# Editing an antibody Fv against nucleoid-associated protein HMPREF0863_00316

Target, the Bacillota nucleoid-associated protein HMPREF0863_00316: MNMQSLLKQAQKMQKELAKAEELLNKQTYDSTMGGGVVKVTVKGSMEIETICIDEALLEKDGKEDLEEMLKSAINDALSKAVKDKEQKMNALTGGVKMPGGF

Starting Fv, with heavy chain (HC) and light chain (LC) each numbered sequentially: VH: QVQLVQSGAEVKKPGSSVKVSCKASGGSSDRLVIGWVRQAPGQGLEWVGSVNINRGTTNYARKFQGRVTITADKSSNIAYMELTSLRFEDTAVYYCARRLDYETPYGTPSFHFAFGVWGQGTTVTVSS VL: QSALTQPPSASGSPGQSVTISCTGTYNDVGRFVDVSWYQQHAGKVPKLMIFEDSKRPSGVPDRFSGSKSGNTASLTVSGLQAEDEADYYCSSFELTRREYVFGGGTKLTVL

A model of the two together, with the target as the first chain:
């Protein structure tokens, strides 16, 4: 295998990894709190896709519980996304470092 | 480890007031919510109200609205429940309990409508 | 009178399974979320056995299980032991009134 062939293989792997990451960024991850009273969905891009809140929490008396449940659901959904993306990207590389990425 | 220690037994006359304390130790967070649950002799558990110790915000069962005041001292982690205009049927053991403060499997704080740690109870007897 | 209805008693022989029901009565007004179950031995403080319908706190034996279907939650005690003889209370949060509600309790007797 010559040097030009190795460079082409590395460039192909780079493009495949970038495409895989783009697909992972579109995956969704959700979390619920309070038995479904608050539900949050995030994307692998770490953007929040949806927030669903039970109307019972939309009064002043529910503010503290709403704030706590939202914080918990958002952080949990983001943690799921981070862990899933790490596992899937590691599986794609098999732990092998590319020559330019030592 | 969280522990809840309550004030001692009280004997009161009808029409008077009682104030029970609950000190939380072994844990500290902005999620320290103390609920008050009572149990009359031979009867079941009944929620009275709750307080977030750090914020001082309260929630009362409608049955006790107007007769109960729940307060907190953030600096000492003590919650108080005061019940006024005492009646014979207010004779009960009064428990404080901490709302569950667990983490999700991903290591983030979760939220649950449950009481995990309970104080030893304070017996309040209303008699003439 | 509680909005969560439990049978007043239940019984079983050692080694058997017993199921205690907890049924909500607010069909058209309230919603109950996060069912929890508490065990209370005579003269002792309540102990949390199940939270979020079916989850066990650390230190609770796996022979205690919880479930919920529709408006009814259930606590099942399998492999019944003499030490399981106690009062059992379900509890839930009623969303409309923002109140914790306890069932009336079930006295479990081990025969």
């Amino acid at each position: 295998m010559n040097m030009q062939s190795l460079l082409k293989q590395a460039q192909k792997m780079q493009k495949e990894l970038a495409k895989a990451e783009e697909l992972l960024n579109k995956q969704t991850y959700d979390s619920t709190m309070g038995g479904g009273v608050v539900k949050v969905t995030v994307k692998g891009s770490m953007e929040i896709e949806t927030i669903c809140i039970d109307e019972a929490l939309l009064e002043k008396d529910g503010k503290e519980d709403l704030e706590e449940m939202l914080k918990s659901a958002i952080n949990d959904a983001l943690s799921k996304a981070v862990k899933d993306k790490e596992q899937k990207m590691n599986a794609l590389t098999g732990g092998v470092k590319m020559p330019g990425g030592f | 480890q969280v522990q809840l220690v309550q004030s001692g037994a009280e004997v009161k006359k009808p029409g008077s007031s009682v104030k029970v304390s609950c000190k939380a130790s072994g844990g500290s967070s902005d999620r320290l919510v103390i609920g008050w649950v009572r149990q009359a002799p031979g009867q079941g558990l009944e929620w009275v109200g709750s307080v977030n110790i750090n914020r001082g915000t309260t929630n009362y069962a409608r049955k006790f609205q107007g007769r109960v005041t729940i307060t907190a001292d953030k600096s000492s982690n003590i919650a108080y429940m005061e019940l006024t205009s005492l009646r014979f049927e207010d004779t009960a053991v009064y428990y404080c309990a901490r709302r569950l403060d667990y983490e999700t499997p991903y290591g983030t704080p979760s939220f649950h409508f449950a009481f995990g740690v309970w104080g030893q109870g304070t017996t309040v007897t209303v008699s003439s | 009178q509680s909005a969560l209805t439990q049978p007043p008693s239940a019984s079983g022989s050692p080694g058997q399974s017993v199921t205690i029901s907890c049924t909500g009565t607010y069909n058209d007004v309230g919603r109950f979320v996060d069912v929890s179950w508490y065990q209370q031995h005579a003269g002792k403080v309540p102990k949390l056995m199940i939270f979020e319908d079916s989850k066990r706190p650390s230190g609770v034996p796996d022979r205690f299980s919880g479930s919920k279907s529709g408006n009814t939650a259930s606590l099942t005690v399998s492999g019944l032991q003499a030490e399981d003889e106690a009062d059992y209370y379900c509890s839930s949060f009623e969303l409309t009134r923002r109140e914790y509600v306890f069932g009336g309790g079930t006295k479990l007797t081990v025969l």

Every structure and every effect on binding here is a computational prediction, not a measurement.

## Mutant 1: HC T108V

The binder bearing HC T108V is predicted to stick to the target better than the starting design. In CDR-H3, threonine rests against target helix residues N75 and D76; valine keeps both and adds S72. Replacing a hydroxyl with a methyl probably improves nonpolar packing at nearly the same size. This mutant becomes the working design.

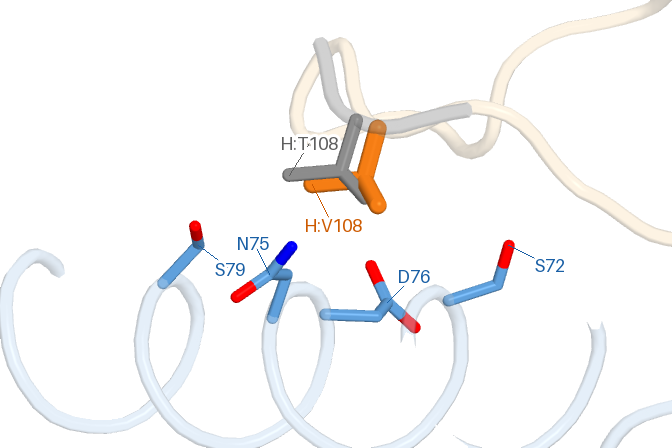
HC T108V, with the old side chain gray, the new one orange, and target S72, N75, D76 and S79 blue. In every panel, a dashed line is a polar contact in that particular model; the description keeps to bonds found in a majority of the models.

## Mutant 2: HC Y106V + HC F111V + LC L95F

For HC Y106V + HC F111V + LC L95F, the computed verdict is a roughly equivalent binder. In CDR-H3, HC V106 adds target D76, while HC V111 loses M33, G34 and D65. In CDR-L3, LC F95 extends to target L57. Gains and losses may cancel, and the working design stays.

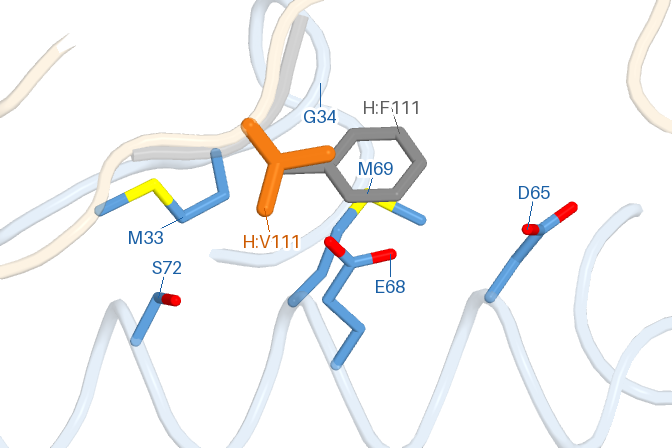
HC F111V beside target M33, G34, D65, E68 and M69.

## Mutant 3: HC F111V

With HC F111V alone, predicted affinity decreases relative to the working design. Valine retains target M33, G34, E68 and M69 but loses D65, and HC R99 loses its salt bridge to D65 too. The ring apparently fills this space better, which suggests that the accompanying edits in mutant 2 compensate. Phenylalanine stays.

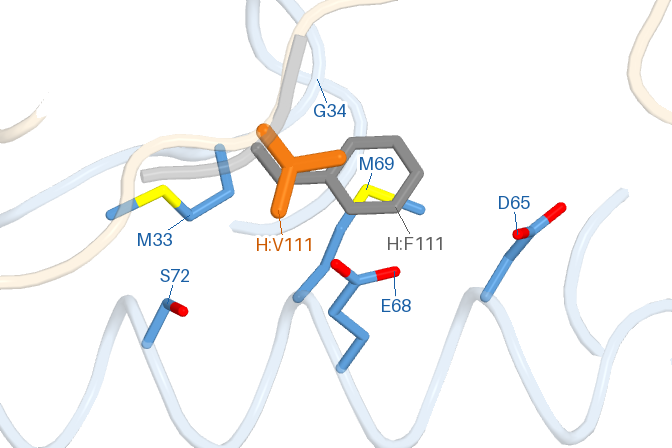
HC F111V with target M33, D65, E68, M69 and S72.

## Mutant 4: HC N52D + HC F111L + LC R98S

The binder bearing HC N52D + HC F111L + LC R98S is predicted to stick far worse than the working design and is dropped. It cannot be placed reliably on the target, so only the old contacts offer clues. HC N52, in CDR-H2, hydrogen-bonds to target E64, which aspartate might repel. LC R98, in CDR-L3, forms a salt bridge with target D65 that serine cannot make. No single edit can be blamed.

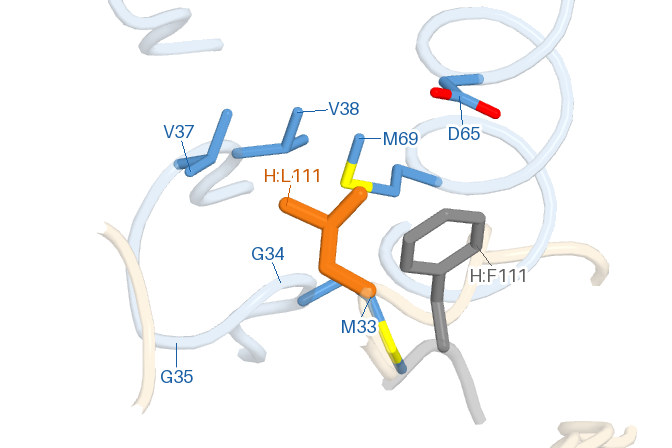
HC F111L laid onto the earlier design's pose, near target M33, G34, D65 and M69.

## Mutant 5: HC Y106R + HC V108H

For HC Y106R + HC V108H, the computed verdict is a greatly impaired binder. HC R106 keeps target S79 but loses K80 and K83, plausibly through charge repulsion. HC H108 keeps only target N75 and may be too bulky to lie against the helix. Their effects cannot be separated, and neither is kept.

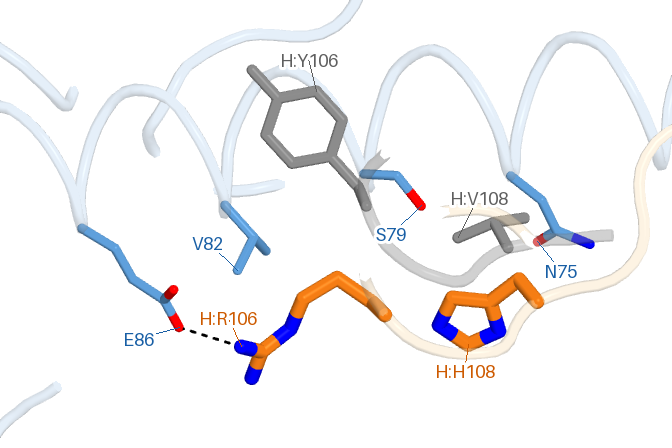
HC Y106R + HC V108H, with the old binder laid onto the new pose, near target N75, S79, V82 and E86.

## Mutant 6: LC D34E

With LC D34E, predicted affinity roughly matches the working design. This CDR-L1 aspartate only grazes target loop residues G34 and G35, and glutamate finds no lasting contact. Nearby, LC F32 takes over target V37 from LC V33. The position seems peripheral, and aspartate stays.

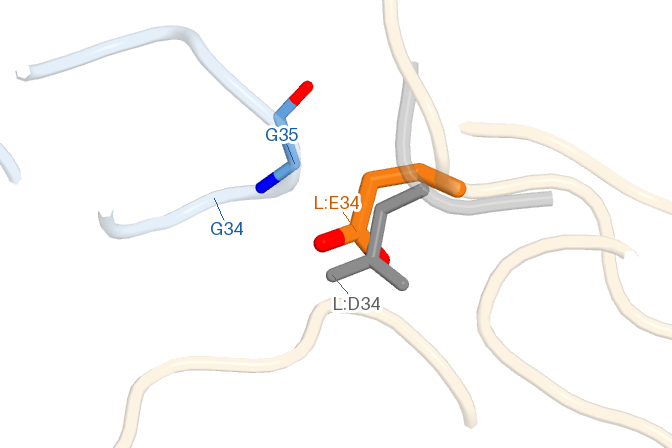
LC D34E beside target G34 and G35.

## Mutant 7: HC N52R + HC S110A

The binder bearing HC N52R + HC S110A is predicted to stick better than the working design. Where asparagine hydrogen-bonds to target E64, arginine forms salt bridges with E64, D65 and E68. In CDR-H3, HC A110 touches target M33 more lightly than serine does. Positive charge facing an acidic patch is the likelier explanation, although this pairing cannot establish it. Both edits enter the working design.

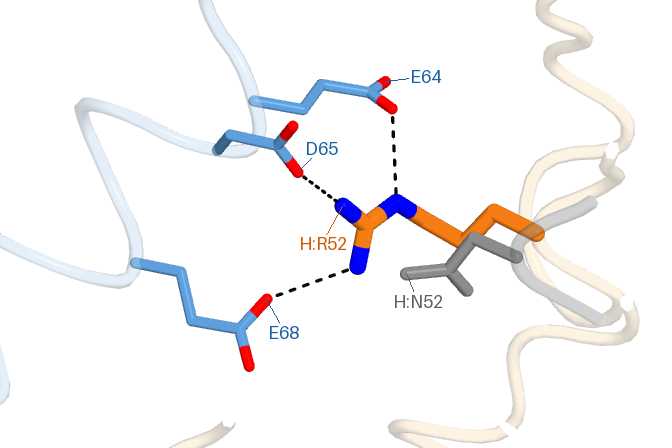
HC N52R with target E64, D65 and E68.

## Mutant 8: LC T96I

For LC T96I, the computed verdict is a roughly equivalent binder. This CDR-L3 threonine just brushes target A56, and isoleucine makes no persistent contact, so its extra nonpolar surface seems to go unused. The working design is unchanged.

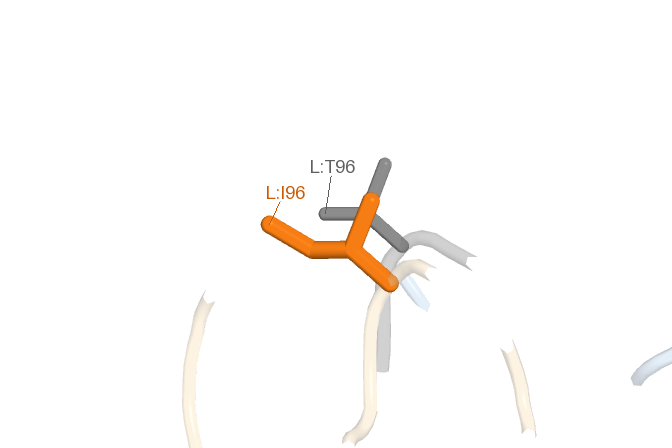
LC T96I, with no target residue near enough to draw.

## Mutant 9: HC F113G

With HC F113G, predicted affinity falls far below the working design. The CDR-H3 phenylalanine lies against target M69, whereas the glycine mutant has no dependable bound arrangement. Removing the ring may cost both hydrophobic contact and support for the loop. The edit is discarded.

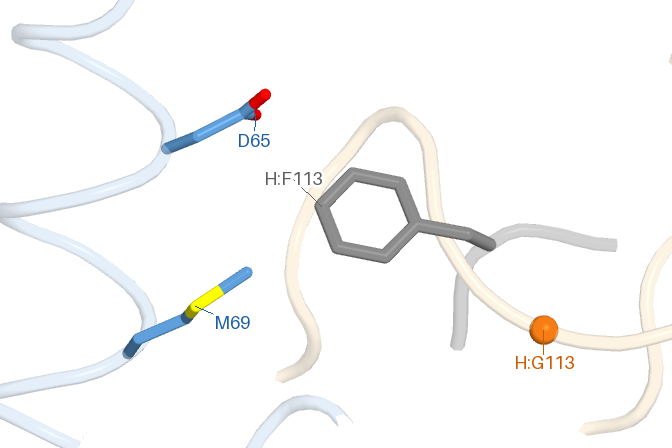
HC F113G beside target D65 and M69.

## Mutant 10: HC R52N + HC Y106G

The binder bearing HC R52N + HC Y106G is predicted to stick much worse than the working design. HC N52 trades arginine's salt bridges for a hydrogen bond to target E64. HC G106 hydrogen-bonds to target S79 through its backbone but has no ring to cover S79, K80 and K83. Both losses plausibly matter, and neither edit is kept.

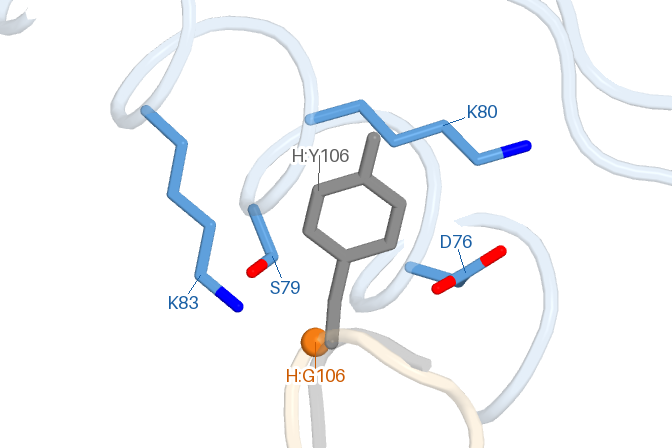
HC Y106G with target D76, S79, K80 and K83.

## Mutant 11: HC E103I + LC F32Y + LC T96I

For HC E103I + LC F32Y + LC T96I, the computed verdict is an improved binder. LC I96 now settles against target A56 and HC Y106 gains D76, although HC R52 loses its bridge to E68. HC position 103 (CDR-H3) and LC position 32 (CDR-L1) lack stable target contacts before and after.

Since LC T96I alone is neutral, at least one other edit seems necessary, but the contacts do not reveal which. Removing a negative charge might help near an acidic surface. All three join the working design.

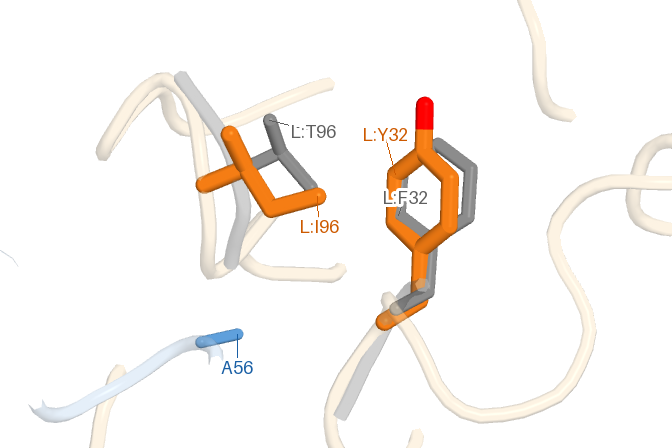
LC T96I and LC F32Y with target A56.

## Mutant 12: HC Y106L

With HC Y106L, predicted affinity decreases relative to the working design. Leucine still meets target S79, K80 and K83 but loses D76. That contact may matter, since valine makes it in the neutral combination of mutant 2. Tyrosine stays.

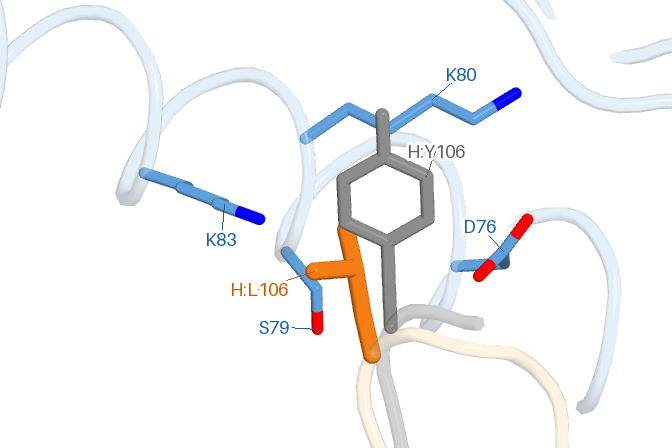
HC Y106L beside target D76, S79, K80 and K83.

## Mutant 13: HC T104V

The binder bearing HC T104V is predicted to stick far worse than the working design. Valine still touches target D76 but cannot make the hydrogen bond that this CDR-H3 threonine supplies. The substitution is the same as in mutant 1, yet here the hydroxyl has a partner, and removing it probably leaves a carboxylate unsatisfied. Threonine stays.

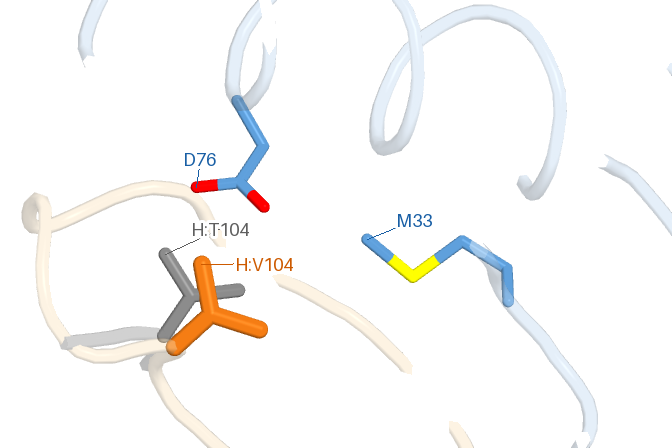
HC T104V with target M33 and D76.

## Mutant 14: LC L95E

For LC L95E, the computed verdict is an impaired binder. Leucine nestles against target V37 and A56; glutamate loses V37 and brings negative charge close to target D54. The salt bridge from LC R31 to D54 also disappears. Repulsion and lost hydrophobic contact probably combine, and the edit is dropped.

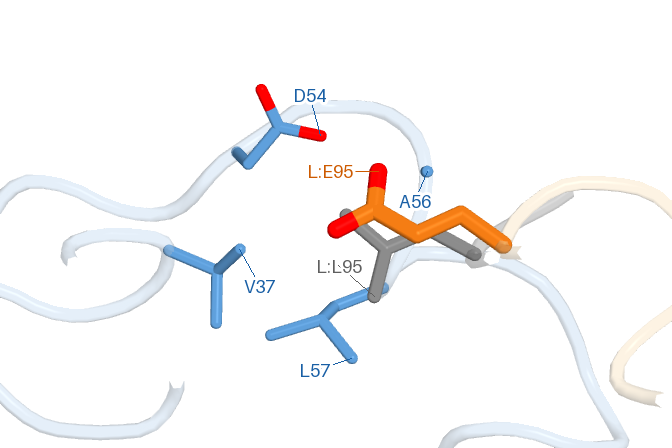
LC L95E with target V37, D54, A56 and L57.

## Mutant 15: HC D101I + HC H112S

With HC D101I + HC H112S, both in CDR-H3, predicted affinity about matches the working design. Neither residue at HC position 101 engages the target steadily. Serine gives up histidine's contact with target G34, apparently at little cost, unless the other edit offsets it. Neither is carried forward.

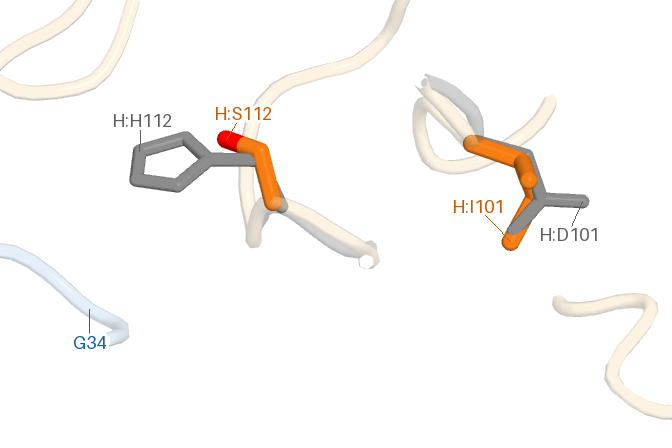
HC H112S and HC D101I with target G34.

## Mutant 16: HC V108S

The binder bearing HC V108S is predicted to stick much worse than the working design. Serine holds target D76 but loses S72 and N75, and nearby HC Y106 loses D76. Together with mutant 1, this suggests that the site suits a compact, branched, nonpolar side chain. Valine stays.

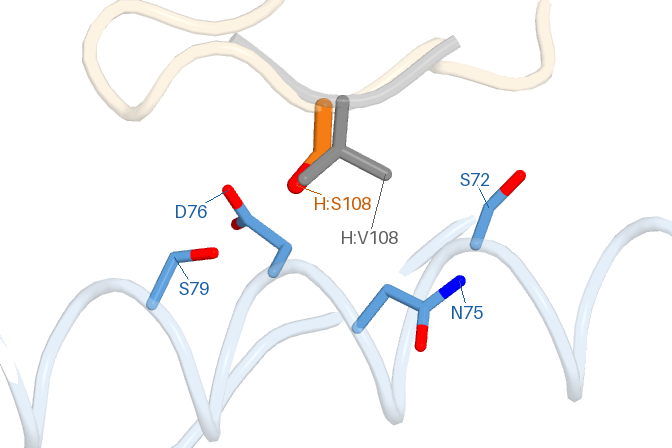
HC V108S beside target S72, N75, D76 and S79.

## What this target wants from a binder

The best design is mutant 11, predicted to bind far better than the start, with a confidently modelled interface. It carries HC N52R + HC E103I + HC T108V + HC S110A + LC F32Y + LC T96I.

Its sequence: VH: QVQLVQSGAEVKKPGSSVKVSCKASGGSSDRLVIGWVRQAPGQGLEWVGSVRINRGTTNYARKFQGRVTITADKSSNIAYMELTSLRFEDTAVYYCARRLDYITPYGVPAFHFAFGVWGQGTTVTVSS VL: QSALTQPPSASGSPGQSVTISCTGTYNDVGRYVDVSWYQQHAGKVPKLMIFEDSKRPSGVPDRFSGSKSGNTASLTVSGLQAEDEADYYCSSFELIRREYVFGGGTKLTVL

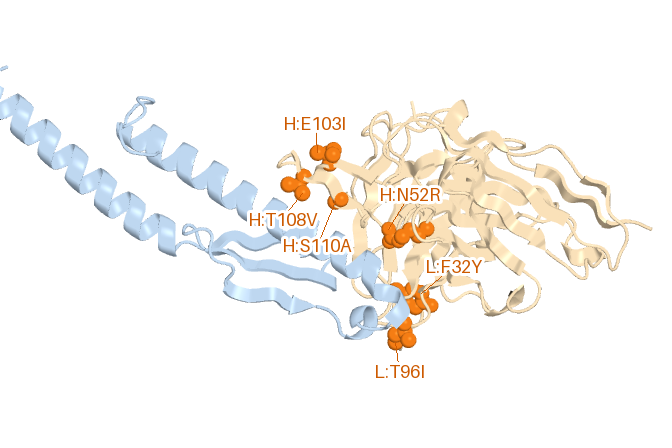
The final complex, with the target pale blue, the binder pale orange, and side chains that differ from the start as orange spheres.

The predictions favor positive charge facing target E64, D65 and E68, supplied by HC R31, R52, R55 and R99 and by LC R98. Along the target helix from S72 to K83, they favor a hydrogen-bonding hydroxyl at HC T104, a broad ring at HC Y106 and a compact nonpolar group at HC V108. Aromatic HC F111 and F113 suit the surface around target M69, and hydrophobic LC L95 suits target V37 and A56.

They disfavor shrinking those aromatics in isolation, removing the hydroxyl at HC 104, placing a small polar residue at HC 108, and bringing an acid near target D54.